User: The target is small ribosomal subunit protein bS6, from bacteria.

Target sequence: MQRMRFYEVTFIVDDQIGEESIKAEVKKIEDFIGNNGGKVEKTGSLGTRRFAYPIKKREHGYYSFIQFWADPPLLPSLESSLRLDEAILRYLIVAAPKKHSEEQNREESPETSEER

Starting nanobody, the first template: QVQLVESGGGLVQAGDSLRLSCAASGRISEYDAMGWFRQALGKEREFVAVILLIFGLTYYTDSVKGRFTISRDNAKNTVYLQMNSLKPEDTAVYYCARGVWRSFWRFGEVNSYRYWGQGTQVTVSS

A model of the two together, with the target as the first chain:
């Protein structure tokens, strides 16, 4: 059994698909992780935000993130799934420290120190 | 190696506007965070604004929200800080900073940024 590592995927959903379809997209990603041996720890959102510049000819989109445990081989398959999903405008997966998942409180102003 | 050069500082009166520029000499990745910090005389360097390039996502410290706007030009190697309704308390040396996106939890912290410009002075008289 490989050691699971802690990751965070941040992604933008095309908010033009509507609120119910956005929820379905987020759930689809959660289910992909769970069905492929991962474990979702936390799902969150920044809501719909205006981009600083156009992304795929859109000016706004729905921002969400999922923090999860997974074996590293899950990541290429998750990226492939996200890349093929036309409702996902952008995504980024990063390795994340476990302590941040327990202490995080994502805000528009990051002035409060969350430093470790 | 990336070098960052700030410009656009100066002496202005309260209520005026200034636009700061940060030119990068090397390639900036879509995965970079580009930020502005400021340091007033006798104080610690503090976070002002950041743009997370891959997501077009911006954050601001509370004291500048609604007055300052961080942006990027189409060339992708220059970041701007538009500073409107300037106040004497905005007086500081302003630094451009570059870091790599690690997660949303630390982009307001100096230690999240590996590359720094030399700074440009902004002085706001009353």
């Amino acid at each position: 059994m490989q050691r699971m590592r802690f990751y965070e995927v941040t992604f933008i959903v095309d908010d033009q698909i509507g609120e119910e379809s956005i929820k379905a997209e987020v759930k689809k990603i959660e289910d992909f992780i769970g069905n492929n041996g991962g474990k979702v720890e936390k799902t969150g959102s920044l809501g719909t935000r205006r981009f600083a510049y156009p992304i795929k000819k859109r000016e706004h989109g729905y921002y969400s993130f999922i923090q999860f445990w997974a074996d590293p081989p899950l990541l290429p398959s998750l990226e492939s799934s996200l890349r093929l999903d036309e409702a996902i405008l952008r995504y980024l997966i990063v390795a994340a420290p476990k302590k941040h998942s327990e202490e995080q409180n994502r805000e528009e102003s990051p002035e409060t120190s969350e430093e470790r | 190696q990336v070098q960052l050069v700030e410009s656009g500082g100066g002496l202005v009166q309260a209520g005026d506007s200034l636009r700061l520029s940060c030119a990068a000499s090397g390639r900036i990745s879509e995965y970079d965070a580009m930020g502005w910090f400021r340091q007033a005389l006798g104080k610690e360097r503090e976070f002002v604004a950041v743009i997370l390039l891959i997501f077009g996502l911006t954050y601001y410290t509370d004291s500048v929200k609604g007055r300052f706007t961080i942006s990027r030009d189409n060339a992708k190697n220059t970041v701007y800080l538009q500073m409107n309704s300037l106040k004497p308390e905005d007086t500081a040396v302003y630094y451009c900073a570059r870091g790599v996106w690690r997660s949303f939890w630390r982009f307001g912290e100096v230690n999240s940024y590996r590359y720094w410009g030399q700074g440009t002075q902004v002085t706001v008289s009353s």

Every structure and outcome here is predicted, not measured.

How would you characterise the impact of the binder changes L53V+F55D+Y59R on the bound state?

Model: It is predicted to be greatly destabilised. In the template, binder F55 nestles among target T10, I12, Y63, R90, Y91 and L92. Burying a charge in that largely nonpolar patch is probably costly, but the variant has no reliable pose to confirm it.

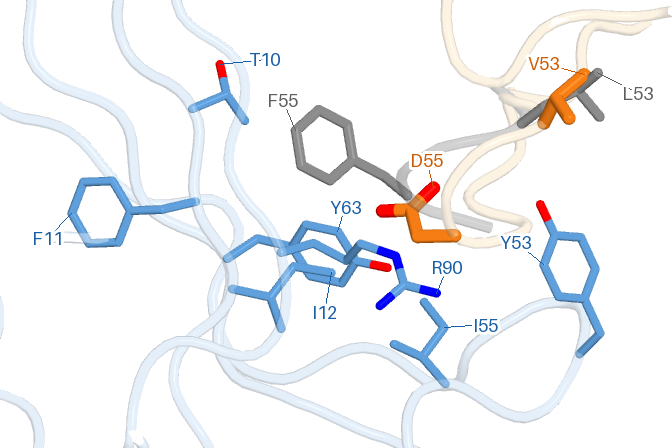
F55D and L53V overlaid on the template's pose near target T10, Y53 and Y63, with old side chains gray, new ones orange and target residues blue. In every panel, a dashed line is a polar contact in that particular model; a bond that most other predictions lack is treated as absent in the text.

User: Would L57D+Y59F outcompete the template?

Model: No, it is predicted to lose badly. Binder L57 lies against target L46, R49 and Y63, and binder Y59 against target L46 and P110. The variant cannot be placed with confidence, though aspartate plausibly makes a poor substitute for leucine's greasy surface.

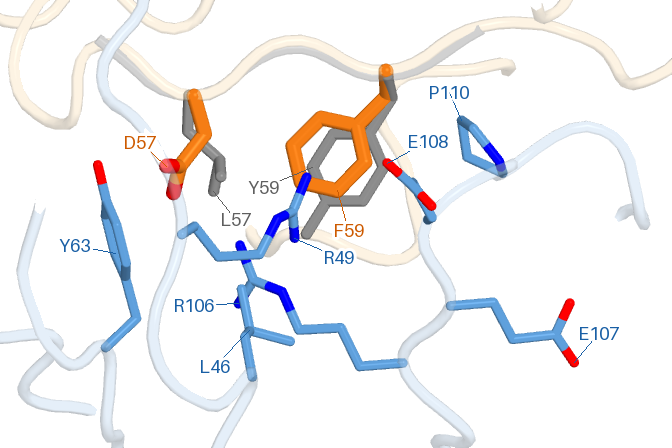
L57D+Y59F overlaid on the template's pose near target L46, R49, Y63 and P110.

User: Would L52I+I54V+G56N bind more weakly than the template, or more strongly?

Model: Much more weakly, by prediction. Binder V54 keeps the contacts of I54, and N56 reaches target F51, Y53 and I55. However, the pose shifts, and target Y53 loses both a light touch from binder position 52 and a hydrogen bond to the backbone of binder L53. Those losses may outweigh the gains.

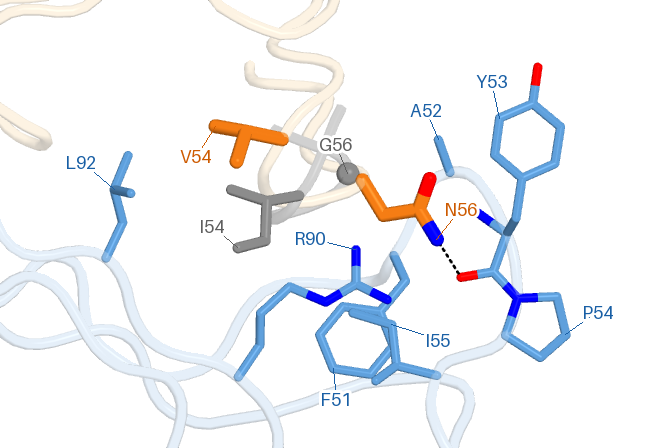
G56N and I54V beside target F51, Y53, I55, R90 and L92.

User: Report the expected binding outcome of L52R+L53V+F55Y.

Model: Likely severely impaired, with no dependable pose. Tyrosine adds a hydroxyl to the ring at binder position 55, which may suit its nonpolar surroundings poorly, but the other changes could equally be responsible.

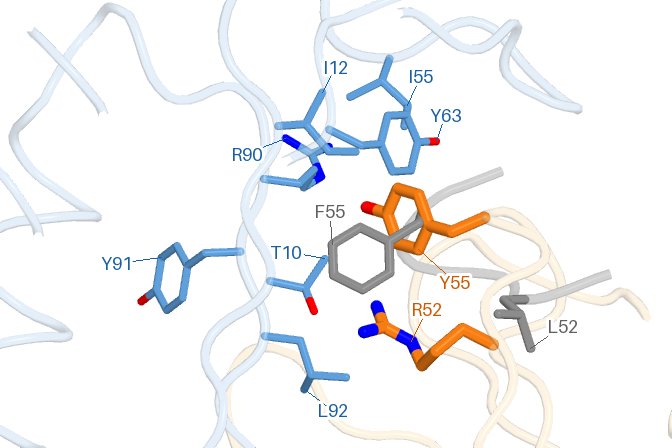
F55Y and L52R with target T10, I12, Y63 and L92.

User: Is G56W+E109L expected to increase affinity?

Model: No, it is expected to stay about level, so the template stands. Binder W56 keeps glycine's backbone bond to target A52 and spreads over target I12, F51, Y53, I55, L89 and R90. Its neighbours L53, I54 and F55 each give up contact, suggesting that the bulk costs as much as it earns. Binder L109 only grazes target E103.

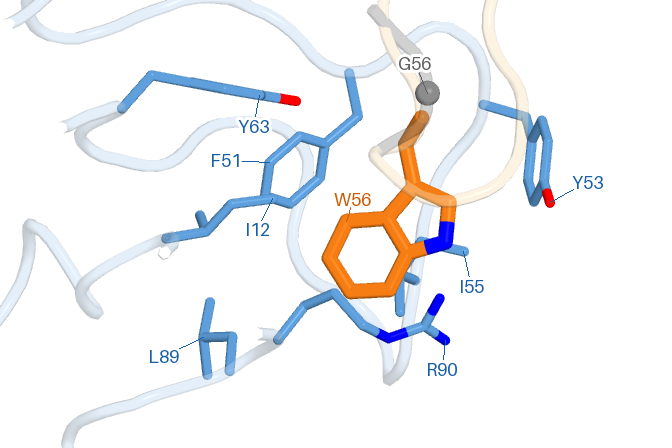
G56W among target I12, F51, Y53, I55, L89 and R90.

User: Indicate whether W105T+F107V+E109L raises, lowers or preserves binding.

Model: It roughly preserves predicted binding and is not carried forward. These binder CDR3 positions make at most glancing contact before or after. Binder R106 gains target P97, while binder I54 leaves target L92.

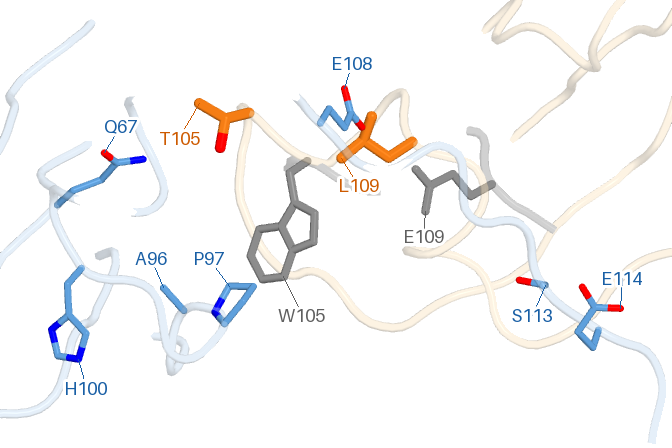
W105T and E109L near target Q67, P97 and H100.

User: How does Y31F+Y59N affect the bound state?

Model: Its modelled stability is essentially unaltered, and the template stays. Binder F31 rests on target L92 as tyrosine does, so the hydroxyl seems dispensable. Binder N59 gives up target L46 and P110 at little apparent cost.

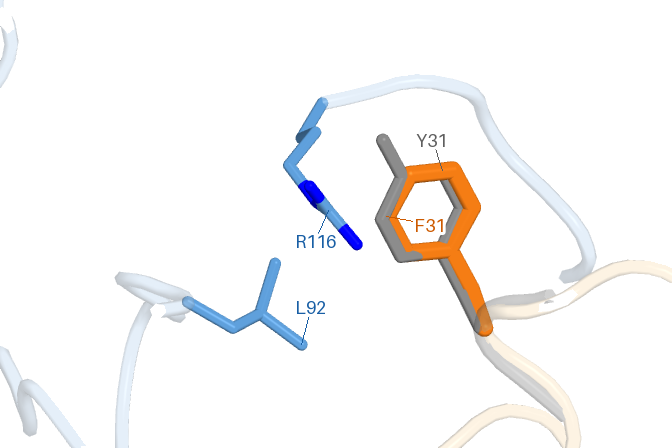
Y31F near target L92 and R116, with the template overlaid on the new pose.

User: Would R102I+F104E outcompete the template?

Model: No, it is expected to lose. Binder F104 leans on target F65, whereas glutamate merely skims target E8, P97, K98 and H100. Binder position 102 loses its light touch on target V94, and binder W101 leaves target L92. Reduced hydrophobic contact is a plausible cause.

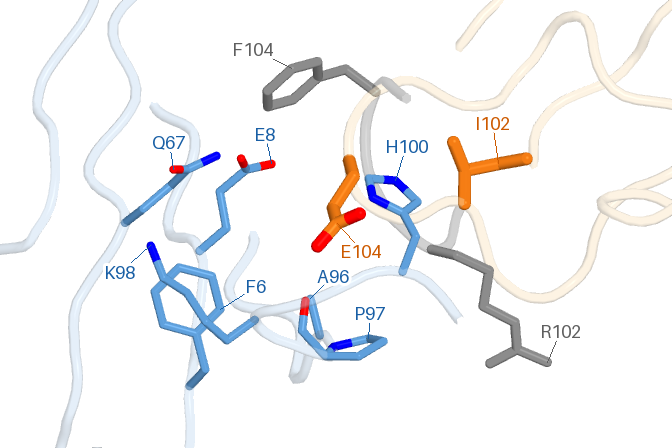
R102I+F104E near target E8, P97, K98 and H100.

User: Would L53P+Y59G bind more weakly or more strongly?

Model: More weakly, according to the prediction. Binder P53 retains the backbone bond to target Y53, but binder G59 trades target L46 and P110 for faint contact with E115 and R116. Asparagine at 59 sheds the same contacts without evident harm, so the contacts alone do not explain this step.

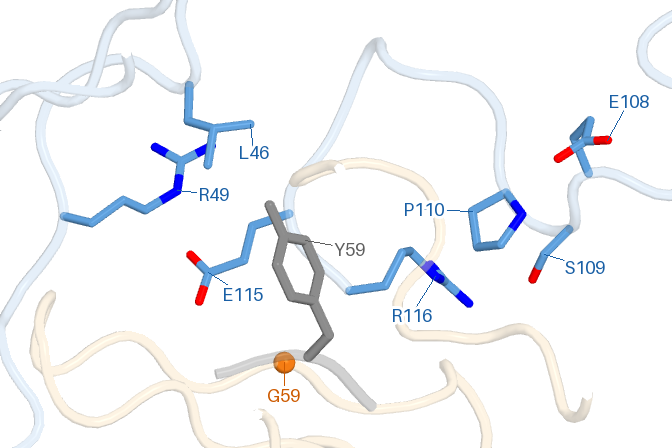
Y59G with target L46, P110, E115 and R116.

User: What binding outcome is expected for G56N+T58K?

Model: Likely far poorer than the template's, with no trustworthy pose. The backbones of binder G56 and T58 bond to target A52 and R49 respectively. Lysine might be repelled by that arginine, although G56N also features in an earlier large decline.

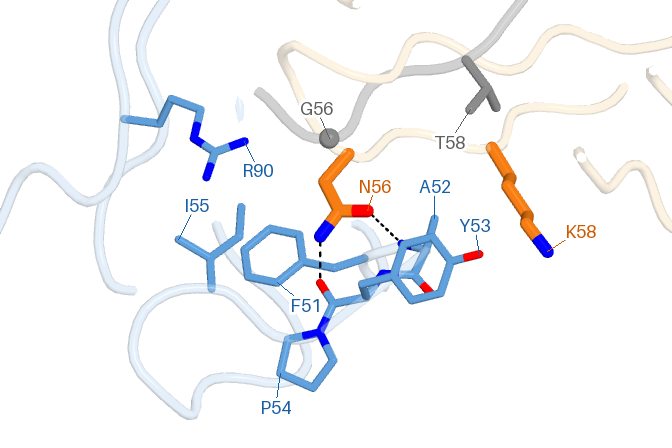
G56N+T58K near target F51, A52, Y53 and I55.

User: Is G56A+G108L expected to increase affinity?

Model: Yes, an increase is expected, and this becomes the template. Binder A56 keeps the backbone bond to target A52 and now also fits against target F51, A52, Y53 and I55. A methyl seems to fill this loop without costing its neighbours contact, as tryptophan does. Binder L108 makes no lasting contact, so alanine is the likelier contributor, though it is not tested alone.

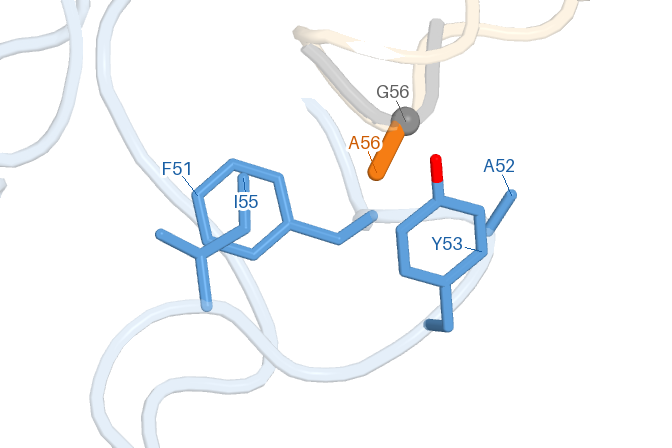
G56A beside target F51, A52, Y53 and I55.

User: Does F55Q+T58Y+S103N raise, lower or preserve binding?

Model: It lowers predicted binding sharply. Binder Q55 hydrogen-bonds to target T10 but forfeits the ring's broad packing, while binder Y31 leaves target L92 and binder W101 leaves target T10 and V94. Binder Y58 settles on target A52 and binder N103 makes only faint contacts, apparently too little to compensate.

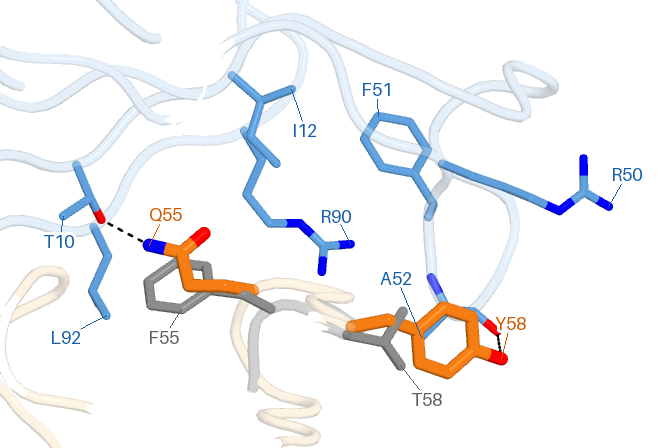
F55Q and T58Y near target T10, A52 and L92, with the template overlaid on the new pose.

User: What does A56P+R106K do to the bound state?

Model: It is strongly destabilised in the model. Proline has no backbone NH, which probably explains why binder P56 loses the bond to target A52. Binder Y31 and I54 also come away from target L92, and binder K106 loses arginine's light contact with target P97 and K98.

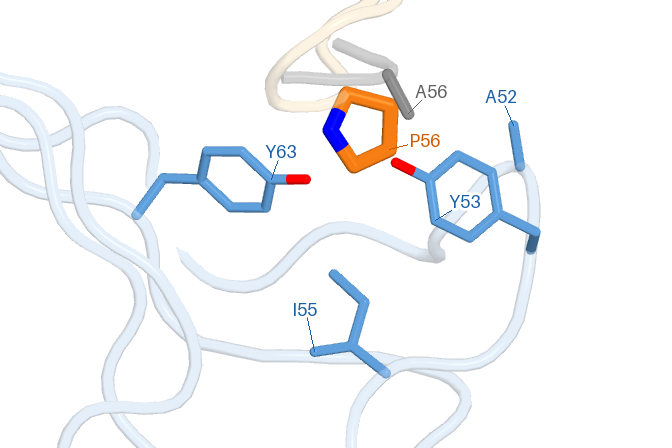
A56P near target A52, Y53, I55 and Y63, with the template overlaid on the new pose.

User: Would I54A+F55L outcompete the template?

Model: Yes, it is predicted to, and it becomes the template. Binder A54 leaves target L92 but keeps its backbone bond to R90. Binder L55 touches less than phenylalanine, retaining target T10, Y91 and L92 and the bond to Y63. Binder L53 now lies against target Y53, and the binder A56 backbone bonds to target Y63. Smaller nonpolar side chains may let CDR2 seat better, despite some lost contact at binder L57 and W101.

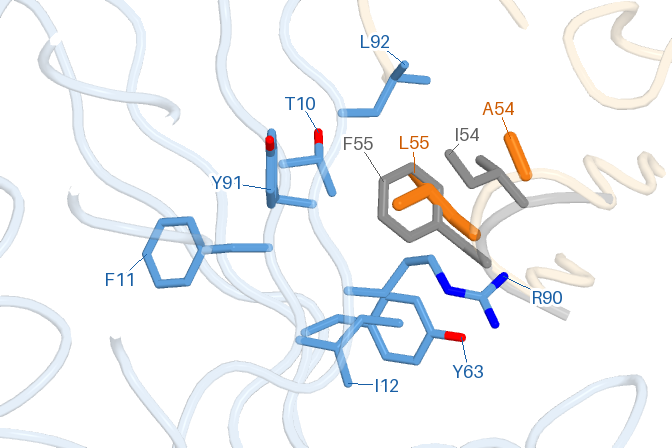
I54A+F55L among target T10, Y63, R90, Y91 and L92.

User: Would W101Y+W105L bind more weakly or more strongly?

Model: Probably neither; predicted binding is roughly equal, so the template stays. Binder Y101 still covers target L92 and V94 and adds hydrogen bonds to E8 and T10. Binder position 105 loses target F65, and binder R106 loses target H100, so the effects may cancel.

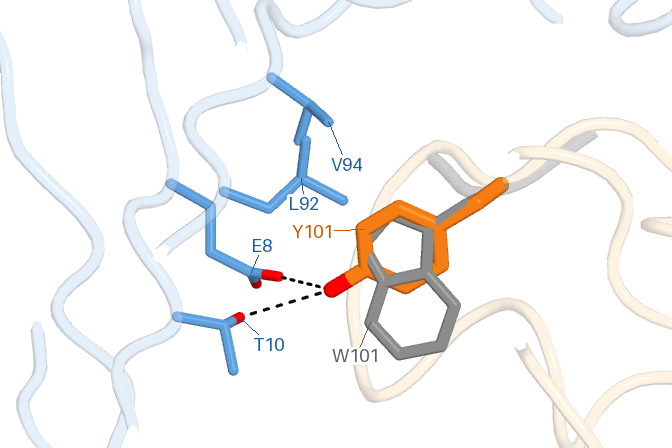
W101Y near target E8, T10, L92 and V94, with the template overlaid on the new pose.

User: Report the expected binding outcome of Y31E+L55Y.

Model: Likely impaired. Binder E31 loses the ring's contact with target L92, binder Y55 keeps target T10 and L92 but not Y91, and binder W101 leaves target V94. Both changes add polarity around target L92, which probably prefers nonpolar partners.

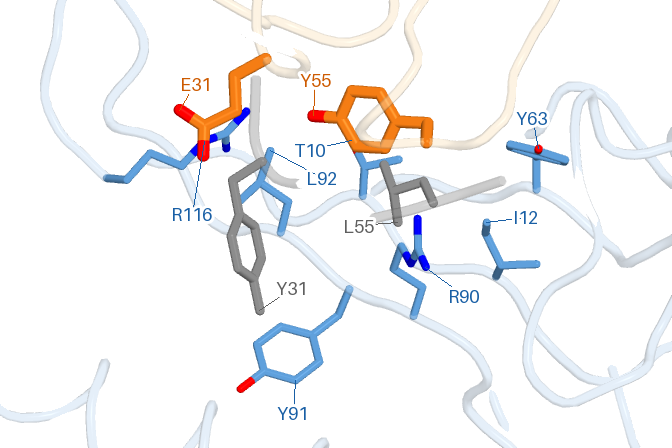
Y31E+L55Y with target T10, Y63, Y91 and L92.

User: Is I28T+A33I+F104I expected to increase affinity?

Model: Yes, a gain is expected, and all three changes enter the template. Binder I104 keeps phenylalanine's backbone bond to target E8 and its contact with L46, and also presses against target E8 and F65. The branched side chain may fit this strand surface better. Binder positions 28 and 33 have no stable target contact before or after, but could influence the shifted pose, in which binder L55 meets target R90 and binder T58 meets target A52.

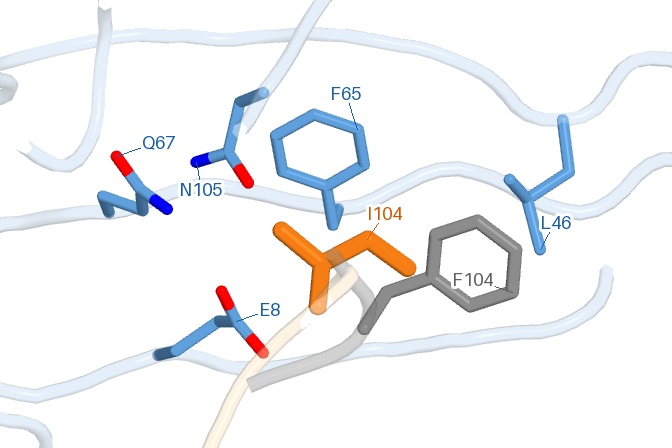
F104I beside target E8, L46 and F65.

User: Indicate whether L55N+R102L raises, lowers or preserves binding.

Model: It greatly lowers predicted binding. Binder L55 sits against target T10, R90, Y91 and L92, whereas asparagine only brushes target Y53, I55 and R90. Binder position 102 is peripheral either way, so losing the hydrophobic anchor is the likelier cause.

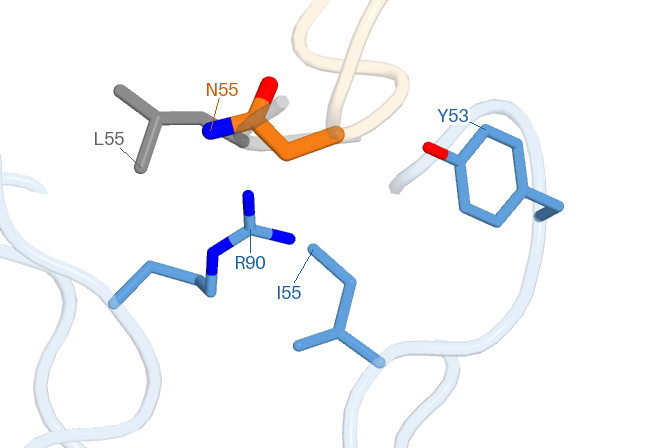
L55N near target Y53, I55 and R90, with the template overlaid on the new pose.

User: Which design is best overall, and what does this target want from a binder?

Model: The best carries G56A+G108L, I54A+F55L and I28T+A33I+F104I, and is predicted to bind far better than the start.

Its sequence: QVQLVESGGGLVQAGDSLRLSCAASGRTSEYDIMGWFRQALGKEREFVAVILLALALTYYTDSVKGRFTISRDNAKNTVYLQMNSLKPEDTAVYYCARGVWRSIWRFLEVNSYRYWGQGTQVTVSS

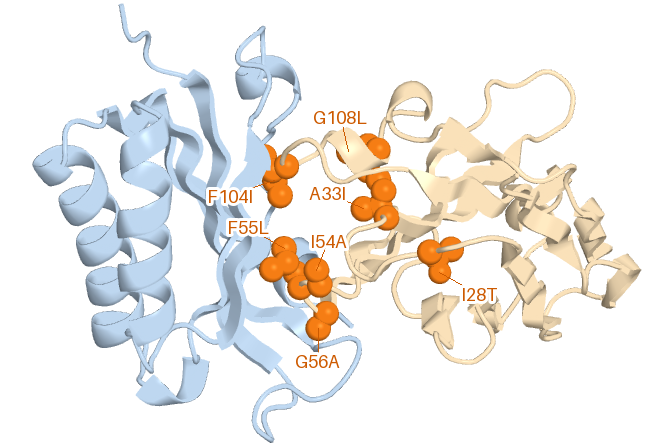
The final complex, with the target pale blue, the binder pale orange and side chains that differ from the start as orange spheres.

The predictions favor a CDR2 held by backbone hydrogen bonds, from binder 53 to target Y53, 54 to R90, 55 to Y63, 56 to A52 and Y63, and 58 to R49. Its side chains do best when compact and nonpolar: alanine at 54, leucine at 55 against target T10, Y91 and L92, and alanine at 56 against target F51, Y53 and I55, with leucine kept at 57.

Around that loop, they favor hydrophobic cover for the target's strands: aromatic rings at binder 31 and 101 over target L92, and isoleucine at binder 104 against target L46 and F65.

They disfavor designs with polar or charged residues at binder 55, tyrosine included, asparagine or proline at 56, or acidic residues at 31, 57 or 104. Extra bulk at 56 brings no evident gain. Because every step combines changes, these single-position preferences remain inferences.